The nanobody covers a helical face of the polynucleotide kinase PNKP phosphatase domain, together with the neighbouring loops and a short strand. All structures and outcomes described here come from computed assessments of the interface, with no experimental measurement.

Target sequence: MIKIKPTAHIYDVDGTLANVDPYLHYVRGSNRDYDAFHEASIDALPNVEVLEMLNNSVSDGHSILVVTSRKEKYRGLTSMWLAKNNIRSHGLFMRADDDNRPDYEVKKDILDKITKLWSVTHAVDDNPNVIKLWEDHSISTTKIGTWDGNKN

Starting nanobody: QVQLVESGGGLVQAGASLRLSCAASGSIPDDKSIFMGWYRQAPGKQRELVAAIFVLRPFTNYADSVKGRFTISRDRAKNMVYLQMNSLKPEDTAVYYCNFFDQLPFGIPQSWGQGTQVTVSS

In silico complex, binder last:
């Protein structure tokens, strides 16, 4: 019996595929408005360097899995952003609405689901703790940008 | 299974209006994450999303190139989605497609219909 899992590359959204910096003011401080953040982020510019990497992943025959710590209630807005930027994925995996754990714990649980169906060979992410998660699972990783861990 | 059929295209002069129709066969799920979109593909270009409307939210979005000229709307009773296109320009020439978008954790490949041709002459 030959059972071959397709290979996959993982792409993060905020700070990786999407530049959401202009909208972070909605979620800084004590008067956080996540609905406004996600609605405004519909207009976020893509990181063209990361889009090029994603297109190369497709050309090389890998499945594209978008893995984000955005909550499931924002799936529609996130999907619309992906569609606006011609990003076709084989799966969009998100944080459960009641899950407030750190990103790397959320993405660890998502990775456990993903590996049942795909062989993950690369990940693109900006969060050092998530990058460590990928590397701890022997997933080759590209780090995007300089992580700014200072959030209000 | 929902099937979508586009109609209403044609050959028009710059400045004219057209209304495209998208007929849905079957029930569109009442889900806050689902949107209906109009896409277009001009010769030699990638297909682009030009207008979108959520099925359960009062939220629409438009590509910059069509803002103020195009309006997406839904007639729930007739199970129709429309694209009103005013002040048409030659650069609006394309095949127009209607599709819904439902991105589950294990994504489903999109299926495209035949589309409807819009040709705008100068």
């Amino acid at each position: 019996m030959i059972k071959i899992k397709p290979t996959a590359h993982i792409y993060d959204v905020d700070g990786t595929l999407a530049n959401v910096d202009p909208y972070l003011h909605y979620v800084r401080g004590s008067n956080r408005d996540y609905d406004a953040f996600h609605e405004a982020s519909i207009d976020a510019l893509p990181n063209v360097e990361v889009l090029e990497m994603l297109n190369n992943s497709v050309s090389d025959g890998h499945s594209i899995l978008v893995v984000t710590s955005r909550k499931e209630k924002y799936r529609g807005l996130t999907s619309m952003w992906l569609a606006k930027n011609n990003i076709r994925s084989h799966g969009l995996f998100m944080r459960a609405d009641d899950d407030n754990r750190p990103d790397y714990e959320v993405k660890k649980d998502i990775l456990d689901k993903i590996t049942k169906l795909w062989s993950v060979t690369h990940a693109v992410d900006d969060n050092p703790n998530v990058i460590k998660l990928w590397e701890d699972h022997s997933i080759s990783t590209t780090k995007i940008g300089t992580w700014d861990g200072n959030k209000n | 299974q929902v099937q979508l059929v586009e109609s209403g295209g044609g050959l028009v002069q710059a400045g004219a209006s057209l209304r495209l129709s998208c007929a849905a066969s079957g029930s569109i799920p009442d889900d806050k994450s689902i949107f209906m979109g109009w896409y277009r593909q001009a010769p030699g270009k990638q297909r682009e999303l030009v207008a979108a409307i959520f099925v359960l939210r009062p939220f629409t979005n438009y590509a910059d190139s069509v803002k103020g000229r195009f309006t997406i709307s839904r007639d729930r009773a007739k199970n129709m989605v429309y694209l009103q296109m005013n002040s048409l320009k030659p650069e609006d020439t394309a095949v127009y497609y209607c599709n819904f978008f439902d991105q589950l954790p294990f994504g489903i490949p999109q299926s495209w219909g035949q589309g409807t041709q819009v040709t705008v002459s100068s």

Numbering is sequential along each chain, without an antibody scheme. Initially, binder Phe35, Ala52, Phe54 and Phe59 surround target Met80, and binder Arg57 pairs with target Glu39. CDR3 runs along the target strand, with its Phe106 against target Phe93, Leu117 and Trp118. Each design is compared with the parent, the best design up to that point.

With asparagine in place of Gln103 and leucine in place of Phe106, both in CDR3, the design ranks better and becomes the parent. The shorter amide hydrogen-bonds to target Ser79 instead of Ser89. Leu106 keeps only Trp118 of the hydrophobic patch but adds a backbone bond to target His90, while framework Lys67 gains a salt bridge to target Asp43.

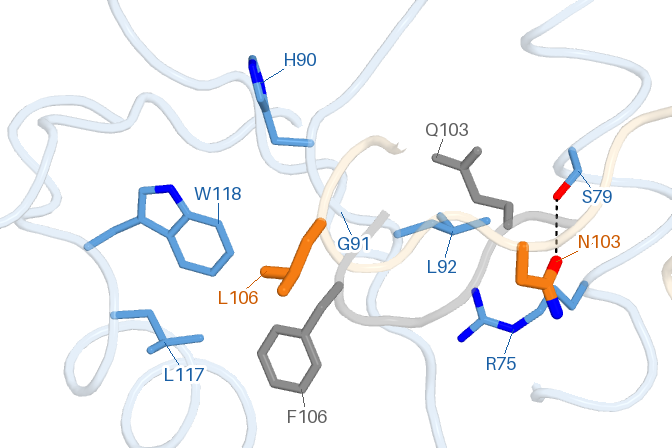
Asn103 and Leu106 near target Arg75, Ser79, His90 and Trp118, with old side chains gray, new ones orange and target residues blue. The close-ups each come from a single predicted structure, whose polar contacts are dashed; a bond that most other predictions lack is treated as absent in the text.

Tryptophan in place of Ser33, isoleucine in place of Phe35, methionine in place of Phe59 and leucine in place of Pro105 rank much worse. No reliable binding geometry is predicted. The two lost rings covered target Ser79, Met80, Ile42 and Leu77, so poorer packing is a possible cause.

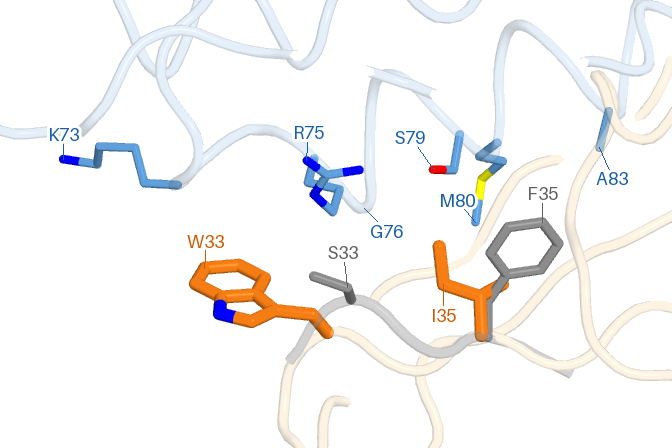
Trp33 and Ile35 overlaid on the parent's pose near target Arg75, Ser79 and Met80.

A design with isoleucine in place of Ser33, serine in place of Phe59, valine in place of Phe101 and asparagine in place of Gly107 also ranks much worse, and its placement is uncertain. Serine probably cannot replace the CDR2 ring against target Ile42 and Leu77.

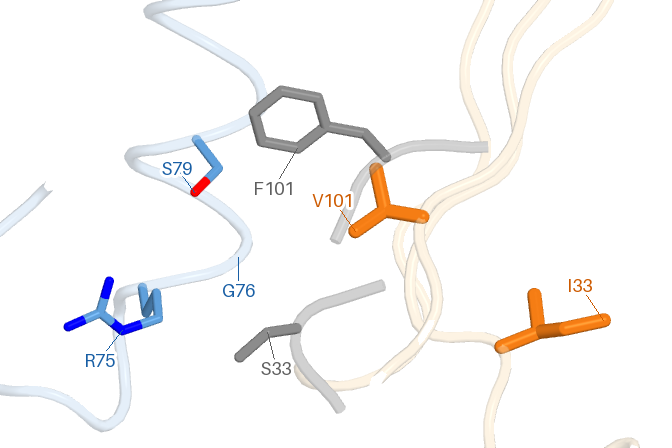
Val101 and Ile33 overlaid on the parent's pose near target Arg75 and Ser79.

Threonine in place of Phe35, glycine in place of Arg57, valine in place of Phe101 and glutamate in place of Leu106 give a much worse rank. The model cannot settle on a complex. The substitutions remove both rings beside target Ser79 and the charge that paired with target Glu39.

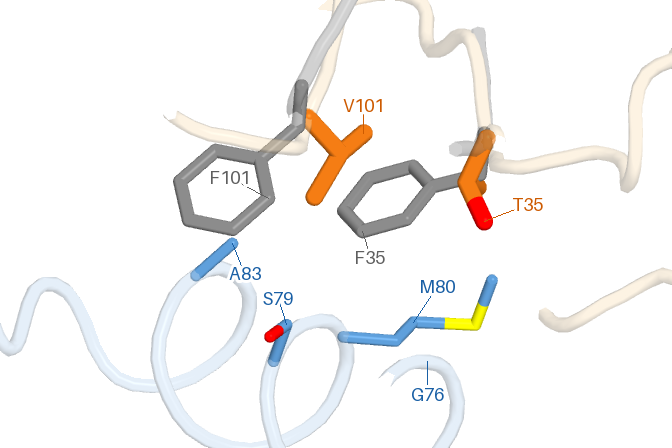
Thr35 and Val101 overlaid on the parent's pose near target Ser79 and Met80.

Combining tryptophan in place of Phe35, valine in place of Phe54, tyrosine in place of Phe59 and glutamine in place of Phe101 ranks much worse. No dependable pose emerges, although positions 35 and 59 remain aromatic. The fit around target Leu77 and Met80 may depend on exact shape.

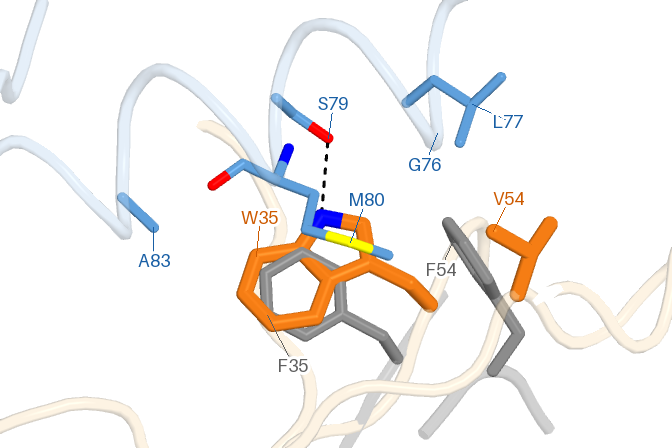
Trp35 and Val54 with target Gly76, Leu77, Ser79 and Met80.

With isoleucine in place of both Ala52 and Phe54, histidine in place of Asn61 and serine in place of Gly107, the rank is much worse and the docking unresolved. Isoleucine may crowd target Met80 where alanine fitted, and the amide that bonded to target Lys84 is gone.

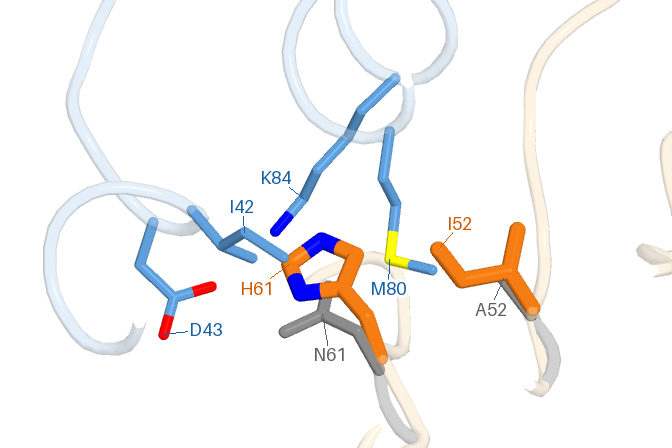
His61 and Ile52 overlaid on the parent's pose near target Ile42, Met80 and Lys84.

Histidine in place of Phe101, glutamate in place of Asn103, phenylalanine in place of Leu106 and threonine in place of Gly107 rank better, giving a new parent. Glu103 forms a salt bridge with target Arg75, and Thr107 hydrogen-bonds to target Ile87 and Ser89, which glycine hardly engaged. Phe106 lies on target Arg88 and His90. His101 makes no stable contact, so the new polar bonds may outweigh the lost packing on target Ser79.

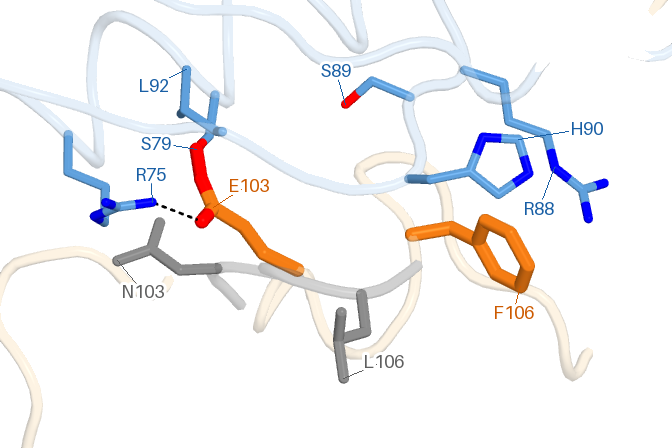
Phe106 and Glu103 near target Arg75, Ser79, Arg88 and His90, with the old binder overlaid on the new pose.

Histidine in place of Phe35, proline in place of Ala52, leucine in place of Phe106 and tryptophan in place of Gln110 rank much worse. The complex is poorly defined. Two neighbours of target Met80 change, as does the glutamine that bonded to target Arg88. Leu106 served in an earlier parent, making it a less likely cause.

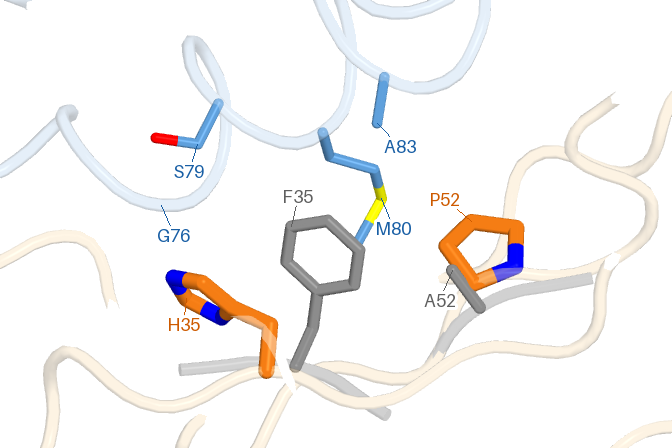
His35 and Pro52 overlaid on the parent's pose near target Ser79, Met80 and Ala83.

For histidine in place of Ser33, tyrosine in place of Phe35, aspartate in place of Phe106 and leucine in place of Ile108, the rank is much worse. The nanobody moves, with His33 bonding to target Tyr34 and Tyr35 only grazing target residues 127–129. Positions 106 and 108 lose their hold on the loop around target Arg88.

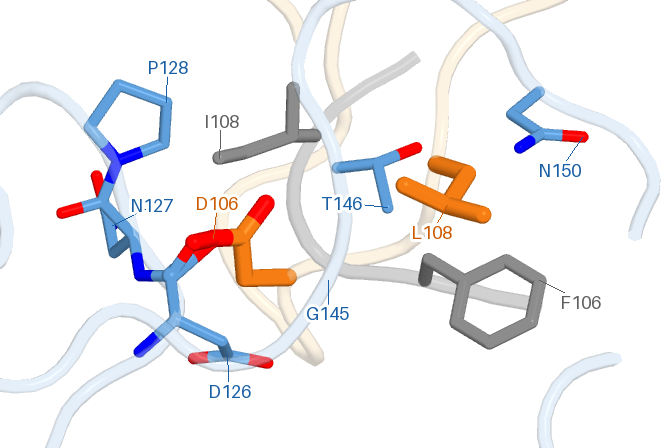
Asp106 and Leu108 with target Asp126, Asn127 and Pro128, the old binder overlaid on the new pose.

Leucine in place of Phe35 and valine in place of Arg57 rank much worse, with no trustworthy pose. Leucine stays hydrophobic but offers target Met80 no flat ring, and valine cannot pair with target Glu39. Either loss could be responsible.

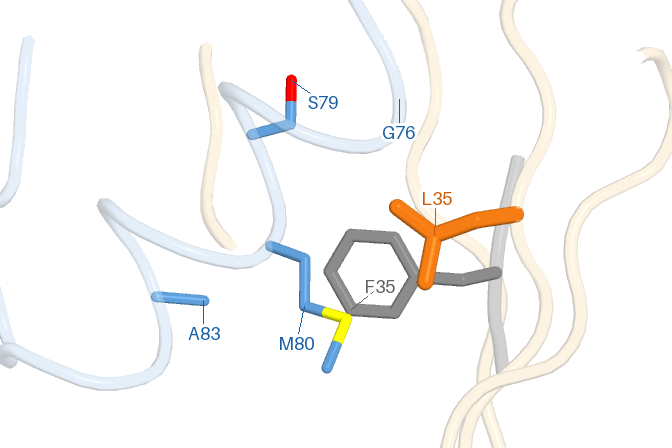
Leu35 with target Ser79, Met80 and Ala83.

The design with histidine in place of Arg57 and aspartate in place of Asn61 ranks much worse. Shorter and mostly neutral, histidine scarcely reaches target Glu39. Asp61 gains a salt bridge to target Lys84 but puts negative charge beside target Asp43, where asparagine had hydrogen-bonded to both.

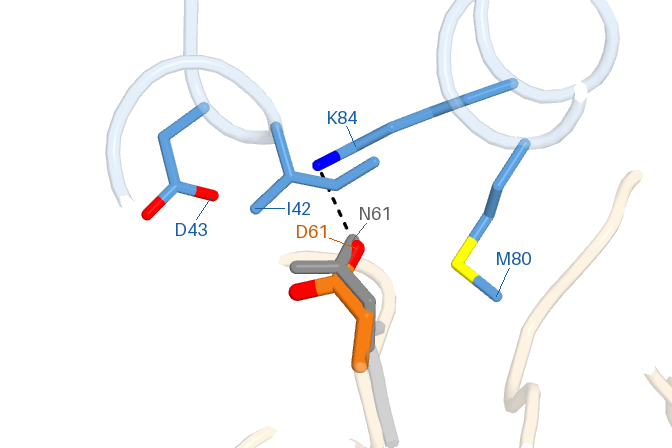
Asp61 with target Ile42, Asp43 and Lys84.

Aspartate in place of Glu103 and valine in place of Thr107 leave the rank essentially unchanged, and the parent is kept. Asp103 loses its contacts, including the bridge to target Arg75. Val107 trades hydrogen bonds for packing on target Ser79, Leu82 and Ala83, and binder Pro105 gains a backbone bond to target Gly91, which may compensate.

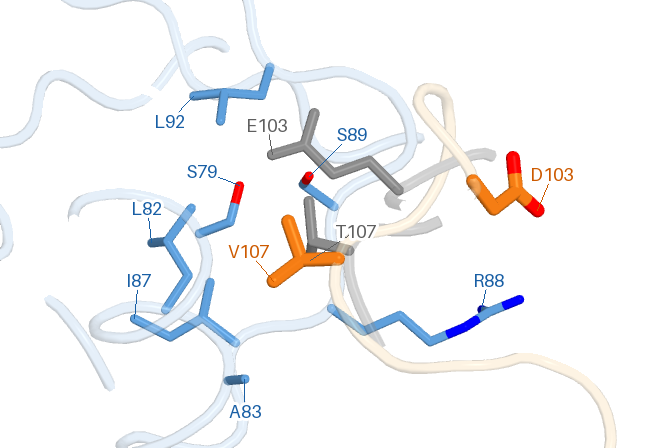
Val107 and Asp103 with target Ser79, Leu82, Ala83 and Ser89.

With leucine in place of Phe54, glycine in place of Leu104, glutamate in place of Pro105 and isoleucine in place of Pro109, the design ranks much better and becomes the parent. Leu54 preserves the packing on target Gly76, Leu77 and Met80, while position 109 still has no lasting contact. The backbones of Glu103 and Gly104 now bond to target Arg75, though the Glu103 salt bridge is lost. Glu105, unlike proline, has a backbone NH; it bonds to the backbone of target Leu92, packs against Phe93 and pairs with Lys113, despite nearby target Glu72. This closer fit of CDR3 plausibly explains the gain.

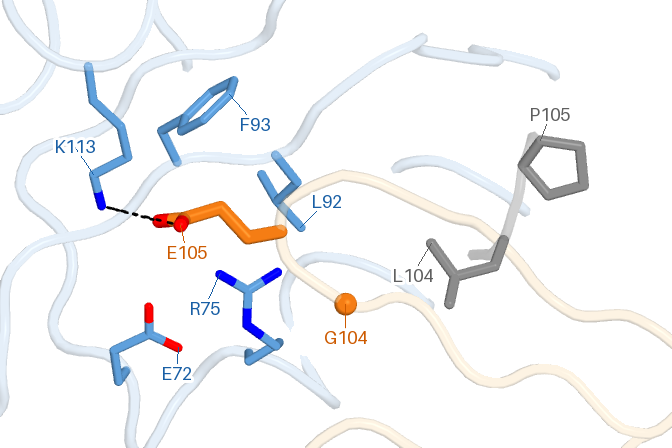
Glu105 and Gly104 near target Arg75, Leu92, Phe93 and Lys113, with the old binder overlaid on the new pose.

Glutamate in place of Ala52 and leucine in place of Phe59 rank much worse. The charged Glu52 makes little contact with hydrophobic target Met80, and Leu59 reaches Met80 but leaves target Glu39, Ile42 and Leu77. Binder Phe35 and Leu49 also lift off target Ala83.

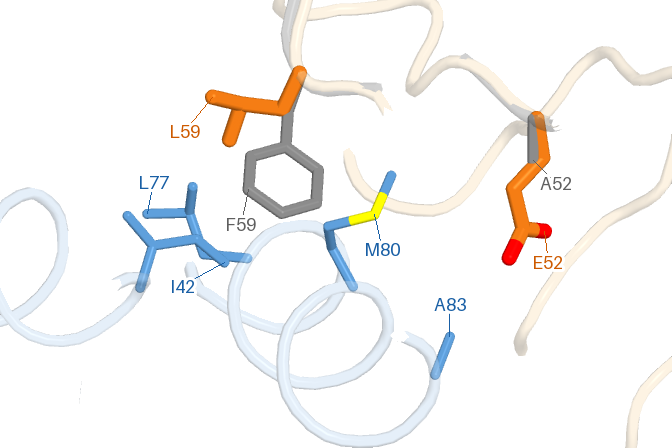
Leu59 and Glu52 near target Ile42, Leu77 and Met80, with the old binder overlaid on the new pose.

Tryptophan in place of Ile53, methionine in place of both Glu103 and Glu105, and glutamate in place of Ile108 rank much worse. Trp53 remains peripheral, and Glu108 gains a salt bridge to target Arg88. The methionines keep their backbone bonds but lose the hydrogen bond to target Ser89 and the bridge to target Lys113, which may be the greater cost.

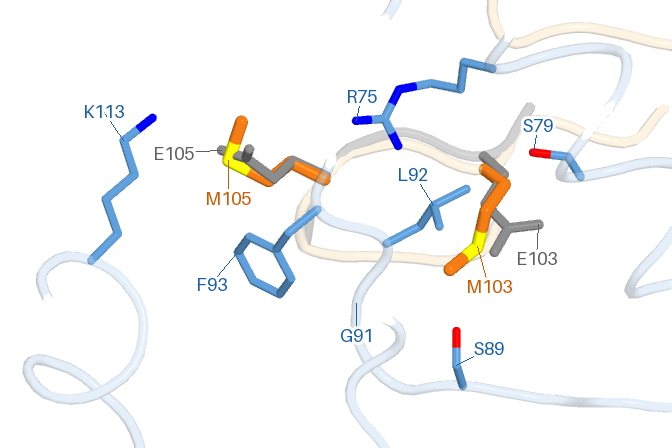
Met105 and Met103 with target Arg75, Ser89, Phe93 and Lys113.

The best design overall carries Leu54, His101, Glu103, Gly104, Glu105, Thr107 and Ile109. It ranks much better than the start, and its interface is predicted with confidence.

Final nanobody: QVQLVESGGGLVQAGASLRLSCAASGSIPDDKSIFMGWYRQAPGKQRELVAAILVLRPFTNYADSVKGRFTISRDRAKNMVYLQMNSLKPEDTAVYYCNFHDEGEFTIIQSWGQGTQVTVSS

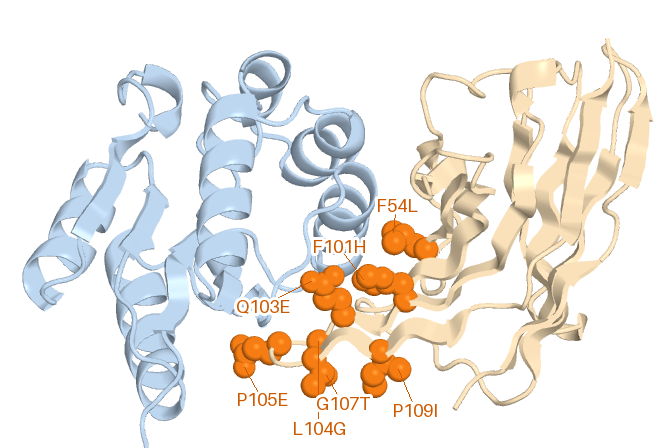
The final complex, with the target pale blue, the binder pale orange and side chains that differ from the start as orange spheres.

The predictions favor a close hydrophobic fit around target Leu77 and Met80, with phenylalanine at binder positions 35 and 59, alanine at 52 and leucine or phenylalanine at 54. At the edge, they favor Arg57 and Lys67 facing target Glu39 and Asp43, with neutral Asn61 between target Asp43 and Lys84. In CDR3 they favor Glu103 and Gly104 beside target Arg75, Glu105 pairing with target Leu92 and Lys113, and Phe106 on the patch formed by target Phe93, Leu117 and Trp118. They argue against replacing Phe35, Arg57 or Phe59, enlarging Ala52, or placing an acid beside target Asp43. Because every design combines substitutions, each of these preferences is an inference.